Nanobody substitutions against a DUF4325 domain-containing protein

The target, a DUF4325 domain-containing protein from unclassified Methanimicrococcus, or possibly one domain of it: MIIQAKNYISTGFGSNDAKTISNLIDDLLRKEESVTIDFSGIDFYCTYFFNRGFTFRLDTMSQEEYDSKIKIIGLNKTGTAAYNLSYDNSVDYFKIPFEMRKARNEEIAELVEELIN

The starting nanobody, numbered sequentially along the chain: QVQLVETGGGLVQAGGSLRLSCVASGGTVSEYEFGWFRQAPGKERDFVAGITRRSGKTYYQDSVKGRFTISRDNAKNTVYLQMNSLKPEDTAVYYCKATDLGVSDYFNSYNVWGRGTLVTVSS

Predicted starting complex, target first:
């Protein structure tokens, strides 16, 4: 099943757009074996959008399962680069033990508190 | 940008020891989170050991816990993996990874990889 992202979101950039596309994918995968998202007509992207909308799923899905169920077409050059970086980083990130990932997040939070204060 | 070179790989008998070194240049090891990963023939690259940037807490894959030790030497700008009680299953190319975390979540970090060093453990 192919969906036009431009019918649901304005950019591949913001957190609201990422949540919208993520929820749509989840709804479709309950009914379909796979989903294809066509990004034609969307020009602006960041890695964060793909992290939150797509590649976080690599925490619980193998690369083979993810690639078979979720397909993306119609990205421009910057969208392709952002998606590939999101995918590669997520593959490596979810191989780190959960307790180390938790410790990383705590260190980031402490640093942010120090900068604010 | 930081660059990483691994050394210390080689052929060793089961039960033996090796120490891998990850020498950093163009950056300071205390500014990064580090990990050792390994890739056996025909397998995916898997986590072995990690050390956090600020606190220096260490984490290990279950199969190496108690046998391997990750450490950091700021004066030599080097991260080590001490490997003891080596088994044939430990045979792999070992990669050092530095992660620049910034002030954002894990998705906004970026990774630098070394070229790898081969460890072969004979029975």
């Amino acid at each position: 099943m192919i969906i036009q992202a431009k019918n649901y979101i304005s950019t591949g950039f913001g957190s609201n757009d990422a949540k919208t596309i993520s929820n749509l994918i989840d709804d479709l995968l309950r009914k379909e074996e796979s989903v294809t998202i066509d990004f034609s007509g969307i020009d602006f992207y960041c890695t964060y959008f793909f992290n939150r909308g797509f590649t976080f799923r690599l925490d619980t899905m193998s690369q083979e399962e993810y690639d078979s169920k979720i397909k993306i077409i119609g990205l421009n050059k910057t969208g392709t680069a952002a998606y590939n970086l999101s995918y590669d980083n997520s593959v490596d990130y979810f191989k780190i033990p959960f307790e180390m990932r938790k410790a990383r997040n705590e260190e980031i939070a402490e640093l942010v508190e120090e900068l604010i204060n | 940008q930081v660059q990483l070179v691994e050394t210390g790989g080689g052929l060793v008998q089961a039960g033996g020891s090796l120490r891998l070194s990850c020498v950093a240049s163009g950056g300071t090891v205390s500014e990064y989170e580090f990990g050792w990963f390994r890739q056996a023939p025909g397998k995916e690259r898997d986590f072995v050991a990690g050390i956090t940037r600020r606190s220096g807490k260490t984490y290990y894959q279950d199969s190496v816990k108690g046998r391997f030790t990750i450490s950091r030497d700021n004066a030599k700008n080097t991260v080590y993996l001490q490997m003891n009680s080596l088994k044939p299953e430990d045979t792999a190319v070992y990669y050092c990874k530095a992660t620049d975390l910034g002030v954002s979540d894990y998705f906004n970090s970026y990774n630098v990889w070394g070229r790898g060093t081969l460890v072969t453990v004979s029975s």

All structures, and every verdict on whether binding rose, fell or held, were computed rather than measured.

The first variant was Y106P+F107I+N108D, in CDR3. Y106 had rested on target Y93 and F94, F107 on target N51, R52, F56 and F94, and N108 had grazed target Y48. Predicted affinity increased greatly, and this became the running best. P106 lay against target Y93, N105 and I108, I107 nestled among target N51, N89, S90, Y93 and F94, and D108 hydrogen-bonded to target T47, N51 and N89. Compact nonpolar residues beside a hydrogen-bond acceptor probably suited this mixed surface, though their contributions could not be separated.

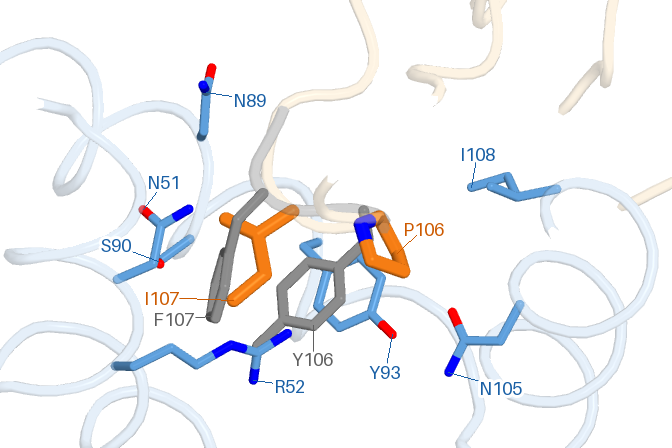
F107I and Y106P near target N51, N89, Y93 and I108, with old side chains gray, new ones orange and target residues blue. Throughout, dashed lines are the polar contacts of just the one model drawn; only those that persist from model to model count as bonds in the text.

In R53W+I107D+N111Y, CDR2 residue R53 had made a backbone hydrogen bond to target E107, I107 had filled the site beside target Y93 and F94, and N111 had hydrogen-bonded to target D92. The variant was far inferior by the score. No reliable pose emerged, but burying a carboxylate against aromatic rings would plausibly be costly.

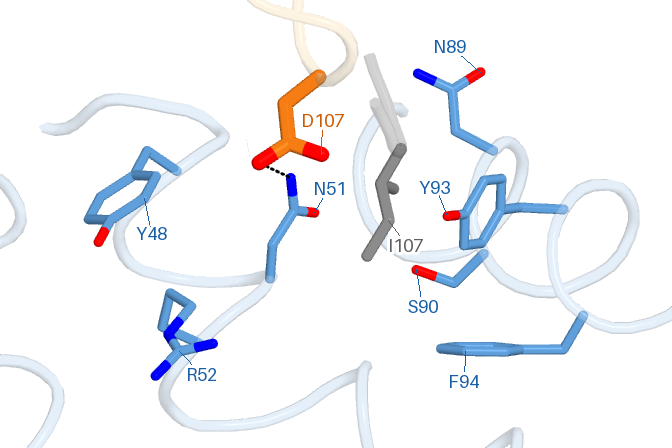
I107D near target N51, Y93 and F94.

L101P+V103L+I107P altered CDR3, where L101 had lain on target R104 and I108, V103 had brushed target I108 and V112, and I107 had occupied its site. Predicted affinity decreased. P101 and L103 kept similar contacts, but P107 missed target S90 and F94, suggesting that proline was too short for the site.

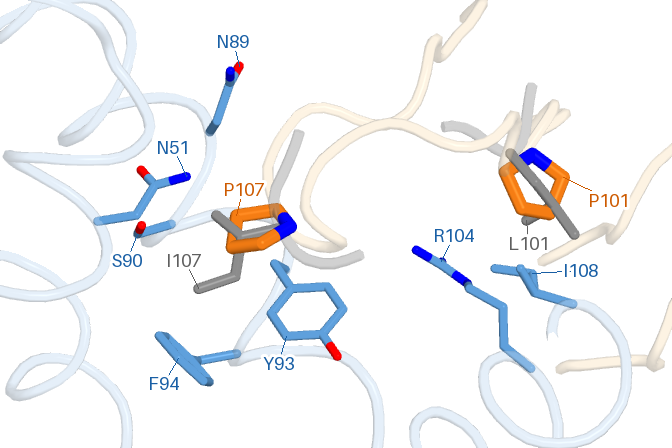
I107P and L101P near target S90, F94, R104 and I108.

Next came R54H+G102V+I107W. R54, in CDR2, had formed salt bridges with target E110 and E114, G102 had skimmed target I108, and I107 had sat against target Y93 and F94. The set was predicted to destabilize the complex severely. W107 added contacts, including hydrogen bonds to target N51 and S90, but H54 lacked the salt bridges and binder D108 lost its bond to target N89. Extra contacts apparently could not offset those losses.

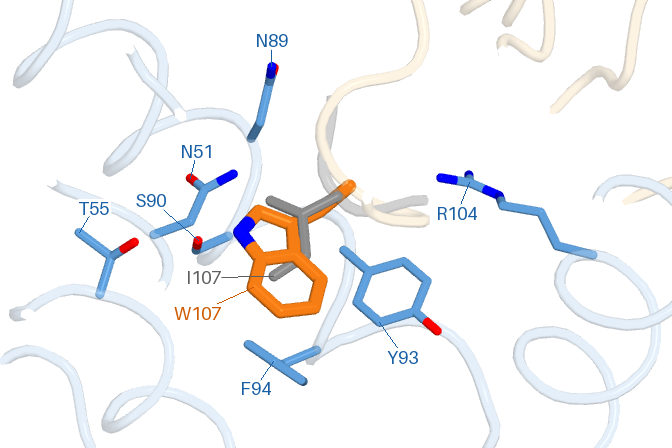
I107W near target N51, S90, Y93 and F94.

D100L+L101I+S109G involved CDR3 residues with modest roles: D100 had no persistent partner, L101 lay on target R104 and I108, and S109 was at the fringe of target N89, R104 and I108. It was superior by the score and became the running best. I101 kept the same partners, L100 and G109 contributed little directly, and binder P106 gained packing against target R104. The contacts explained little; the loop may have settled more favorably.

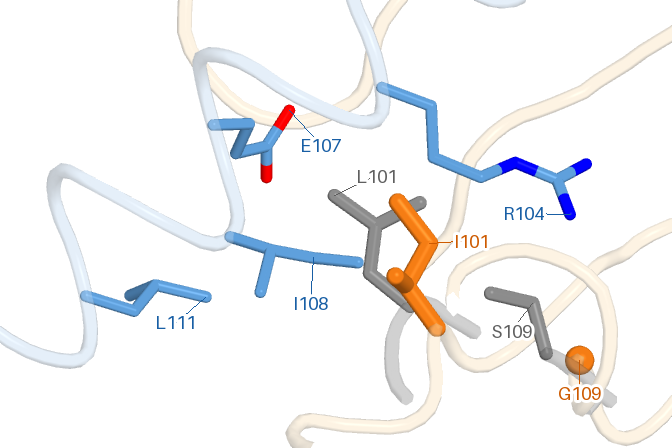
L101I and S109G with target R104, E107, I108 and L111.

In E33A+K97R+I107H, CDR1 residue E33 had touched target M100 and paired with target R104, K97 had grazed target D92 and I96, and I107 had lain beside target Y93 and F94. Predicted affinity decreased sharply. The complex could not be modelled with confidence. Removing a salt bridge and making position 107 more polar were both plausible causes.

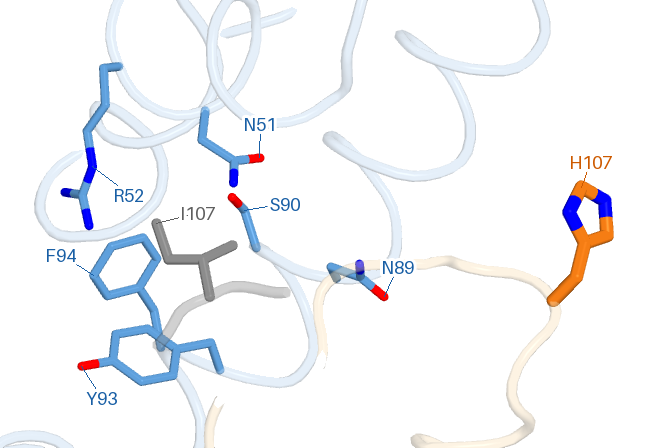
I107H, laid onto the earlier design's pose, near target N51, Y93 and F94.

R54Y+D105Y replaced charged residues. R54 had paired with target E110 and E114, while D105, in CDR3, had touched target Y48, hydrogen-bonded to target N51 and paired with target R52. This variant was far inferior by the score. Its placement was uncertain, but neutral tyrosines could not have preserved the charge pairing at either site.

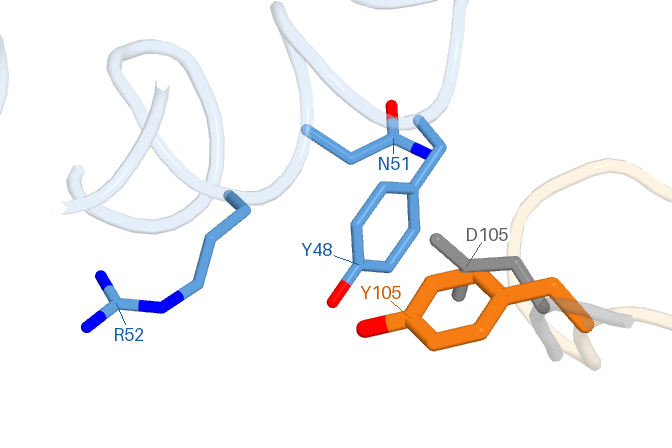
D105Y near target Y48, N51 and R52.

In Y59R+T99H+I101L, CDR2 residue Y59 had covered target E99 and M100, T99 had just reached target R104, and I101 had lain on target R104 and I108. The prediction was a strongly destabilized complex, without a dependable pose. Leucine had already served at position 101, so suspicion fell more on the lost ring at 59 or the added bulk at 99.

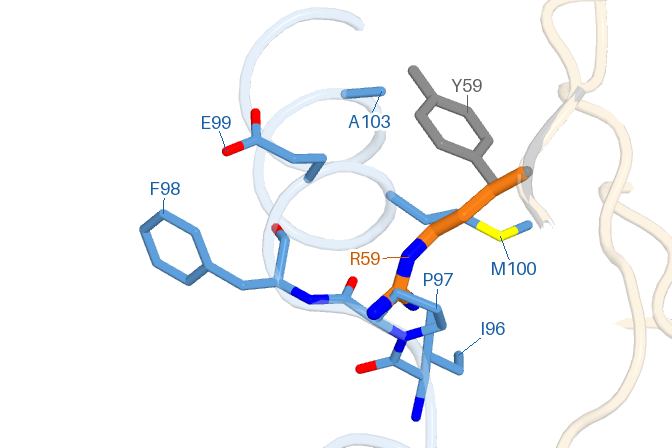
Y59R, laid onto the earlier design's pose, near target P97, E99 and M100.

G50N+T99L+I101F enlarged G50, which had brushed target M100 from CDR2, T99, at the edge of target R104, and I101, which rested on target R104 and I108. Predicted affinity decreased greatly. All the new side chains packed against the target, yet binder E33 left target M100 and binder R53 lost a salt bridge with target E107. The bulk may have displaced useful neighbors.

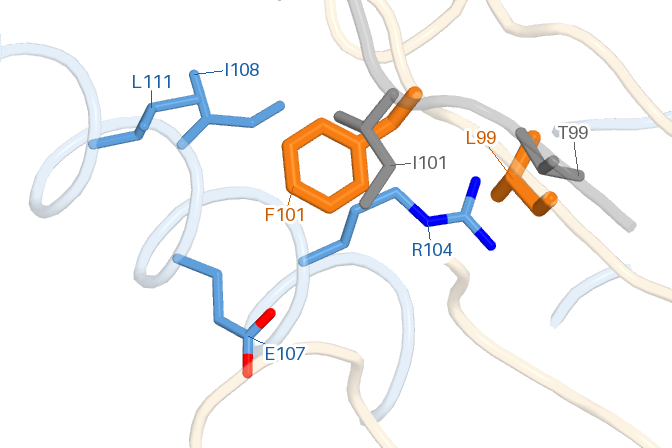
I101F and T99L near target R104, E107 and I108.

Before Y59M+G109I+N111Y, Y59 had covered target E99 and M100, G109 had lain near target N89 and R104, and N111 had bonded to target D92. The variant proved far inferior by the score. With no trustworthy pose the cause remained open, though losing the ring or crowding the base of CDR3 could have mattered.

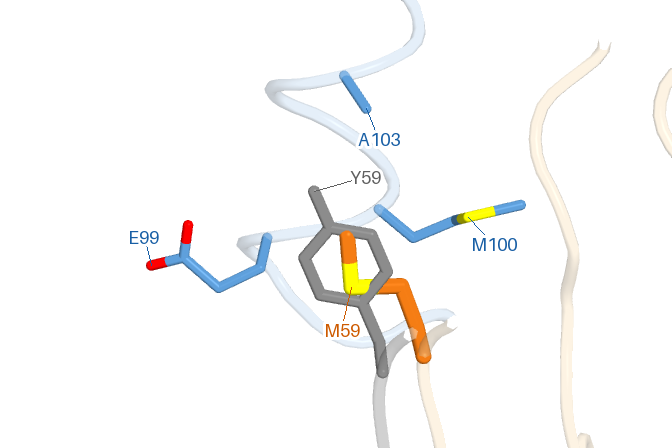
Y59M near target E99, M100 and A103.

E33D+G102F+V103L changed E33, the partner of target M100 and R104, along with G102 and V103, both marginally touching target I108. It was predicted to destabilize the complex. L103 gained packing on target I108 and V112, while F102 found no lasting partner. The shorter D33 retained the salt bridge but left target M100 and sat near the like-charged target E107. That repulsion, and salt bridges lost by binder R53 and R54, probably outweighed the gain.

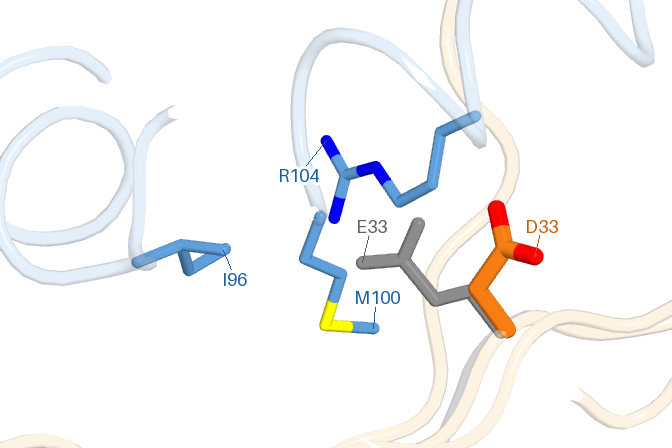
E33D near target I96, M100 and R104.

I51R+R53H+Y59S fell within CDR2, where I51 had skimmed target M100, R53 had paired with target E107, and Y59 had covered target E99 and M100. Predicted affinity decreased steeply. R51 added nothing, H53 held target E107 only through a backbone hydrogen bond, and S59 touched only target M100. Binder E44 and R54 also lost salt bridges, so weaker charge pairing was a likely contributor.

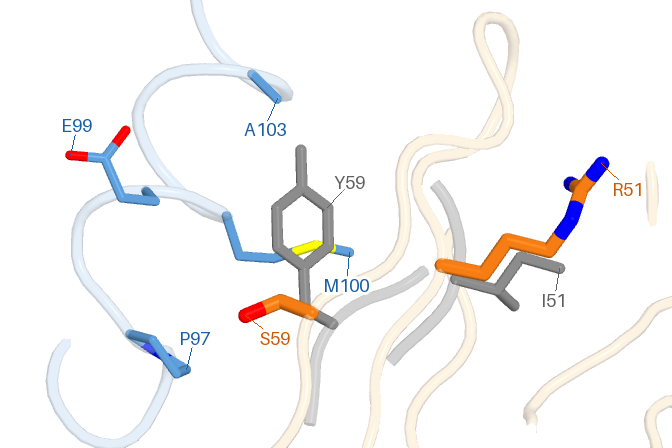
Y59S and I51R near target P97, E99 and M100.

In V103Q+D105Y+I107T, V103 had brushed target I108 and V112, D105 had engaged target Y48, N51 and R52, and I107 had filled its site. The result was inferior by the score. Q103 stayed peripheral, Y105 packed on target N51 and R52 without the hydrogen bond or salt bridge, and T107 packed only on target Y93. Lost charge pairing and a poorly filled site offered likely explanations.

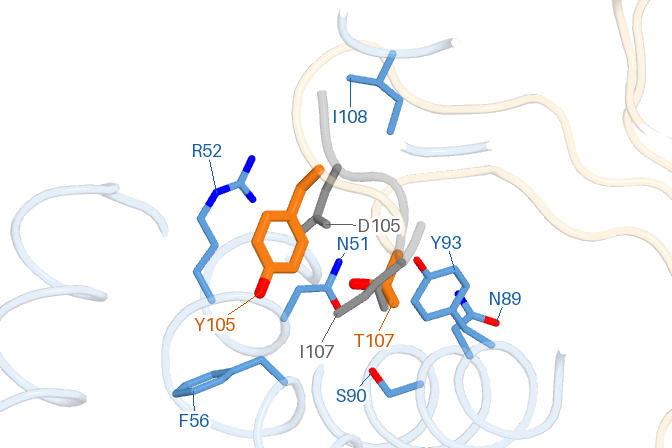
I107T and D105Y near target N51, R52 and Y93.

G50R+R53Y+P106R replaced G50, beside target M100, R53, paired with target E107, and P106, which lay on target Y93, R104, N105 and I108. The complex was predicted to be greatly destabilized. No credible pose was found; the long, positive arginines may have fitted poorly so close to target R104.

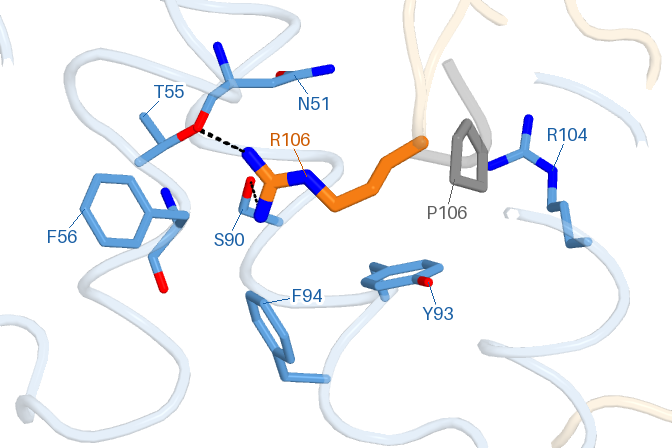
P106R near target Y93, F94 and R104.

G102S+V103L changed the CDR3 tip, where G102 had grazed target I108 and V103 had grazed target I108 and V112. Predicted affinity increased, making this the running best. S102 remained peripheral, while L103 packed against target L111, plausibly adding hydrophobic burial. V103L had also appeared in inferior variants, so its value apparently depended on the accompanying substitutions.

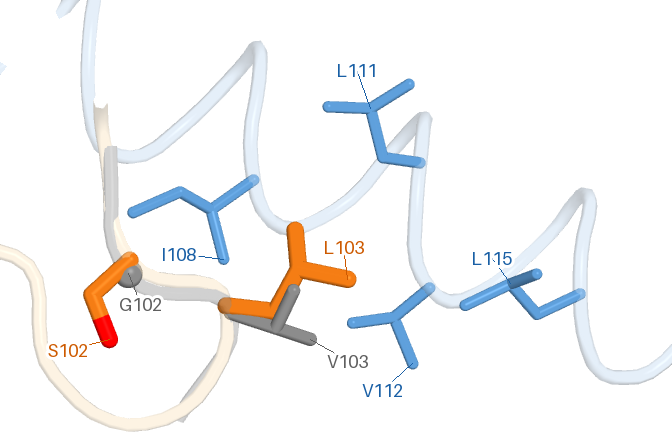
V103L and G102S near target I108, L111 and V112.

T99D+I101K put charges where T99 had brushed target R104 and I101 now rested on target R104 and E107. It was far inferior by the score. D99 formed a salt bridge with target R104, and K101 hydrogen-bonded to the backbone of target E107, but binder R53 and N111 lost their polar links to target E107 and D92. The new bonds may not have repaid those losses and the cost of stripping water from the charges.

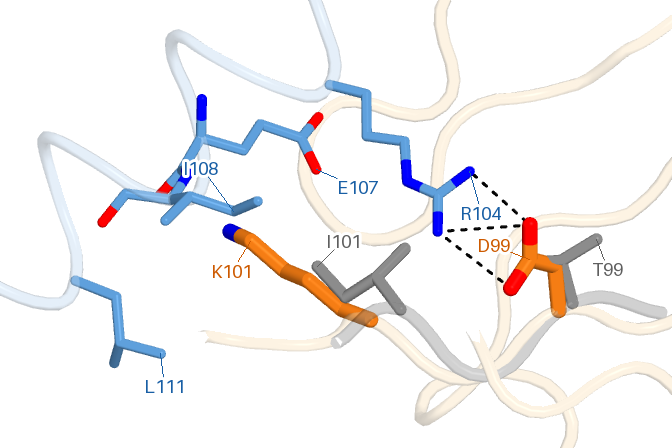
I101K and T99D near target R104, E107 and I108.

In I51W+Y59V, I51 had been at the margin of target M100, and Y59 had covered target E99 and M100. Predicted affinity decreased greatly. W51 gained nothing, and V59 touched target P97 and M100 but not E99. These modest changes did not fully explain the drop; tryptophan may have disturbed the nanobody's own packing.

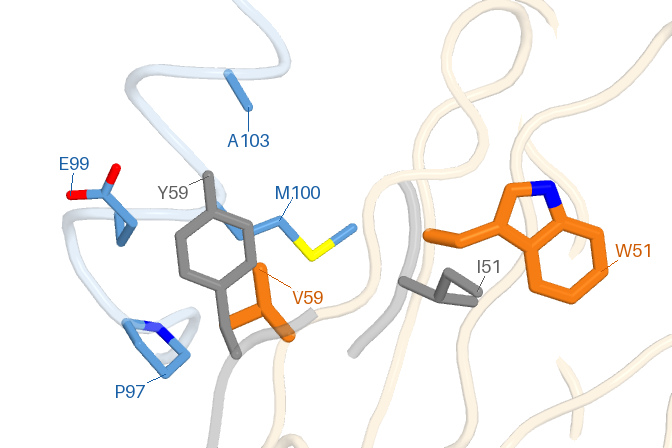
Y59V and I51W near target P97, E99 and M100.

T52W+R54H+P106E replaced T52, lightly touching target M100 and A103, R54, paired with target E110 and E114, and P106, set against target Y93, N105 and I108. It was predicted to destabilize the complex severely. W52 packed on target M100 and R104, and E106 paired with target R52. However, binder R53 and H54 lacked salt bridges, and E106 lost the packing on target I108 and the backbone bond to target R104, which together probably cost more.

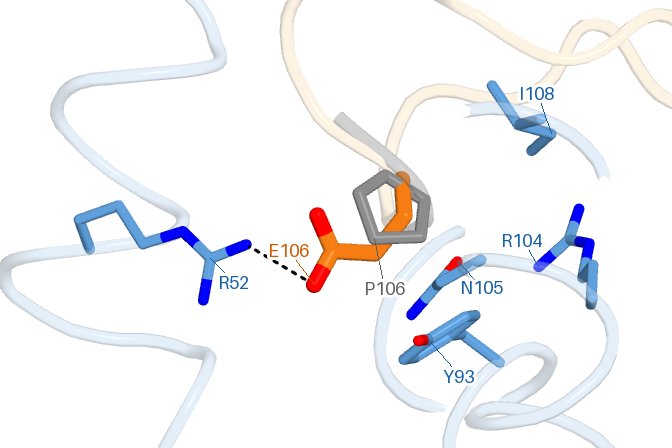
P106E near target R52, Y93, R104 and I108.

The best design overall carried Y106P+F107I+N108D, D100L+L101I+S109G and G102S+V103L. It was far superior to the start by the score, with a confidently modelled interface.

Its sequence: QVQLVETGGGLVQAGGSLRLSCVASGGTVSEYEFGWFRQAPGKERDFVAGITRRSGKTYYQDSVKGRFTISRDNAKNTVYLQMNSLKPEDTAVYYCKATLISLSDPIDGYNVWGRGTLVTVSS

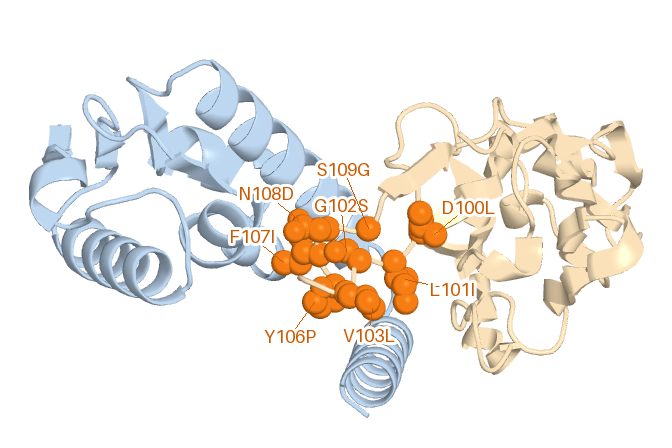
The whole final complex, with the target pale blue, the binder pale orange and side chains that differ from the start as orange spheres.

The predictions favored a compact, nonpolar core in CDR3: P106 against target Y93 and I108, I107 beside target Y93 and F94, and aliphatic I101 and L103 along the target helix bearing R104 and L111. Flanking it, binder D105 and D108 supplied carboxylates for target R52, N51 and T47, and binder N111 hydrogen-bonded to target D92.

Elsewhere they favored complementary charges: binder E33 for target R104, binder E44 for target K95, and binder R53 and R54 for target E107, E110 and E114. Aromatic binder residues F47 and Y59 covered the patch around target M100.

Disfavored variants removed those charges, replaced Y59, put polar residues, proline or tryptophan at binder position 107, or enlarged binder positions 50 to 52 and 99. Because substitutions always came in groups, these were patterns rather than isolated effects, but new contacts generally did not make up in the predictions for losing established ones.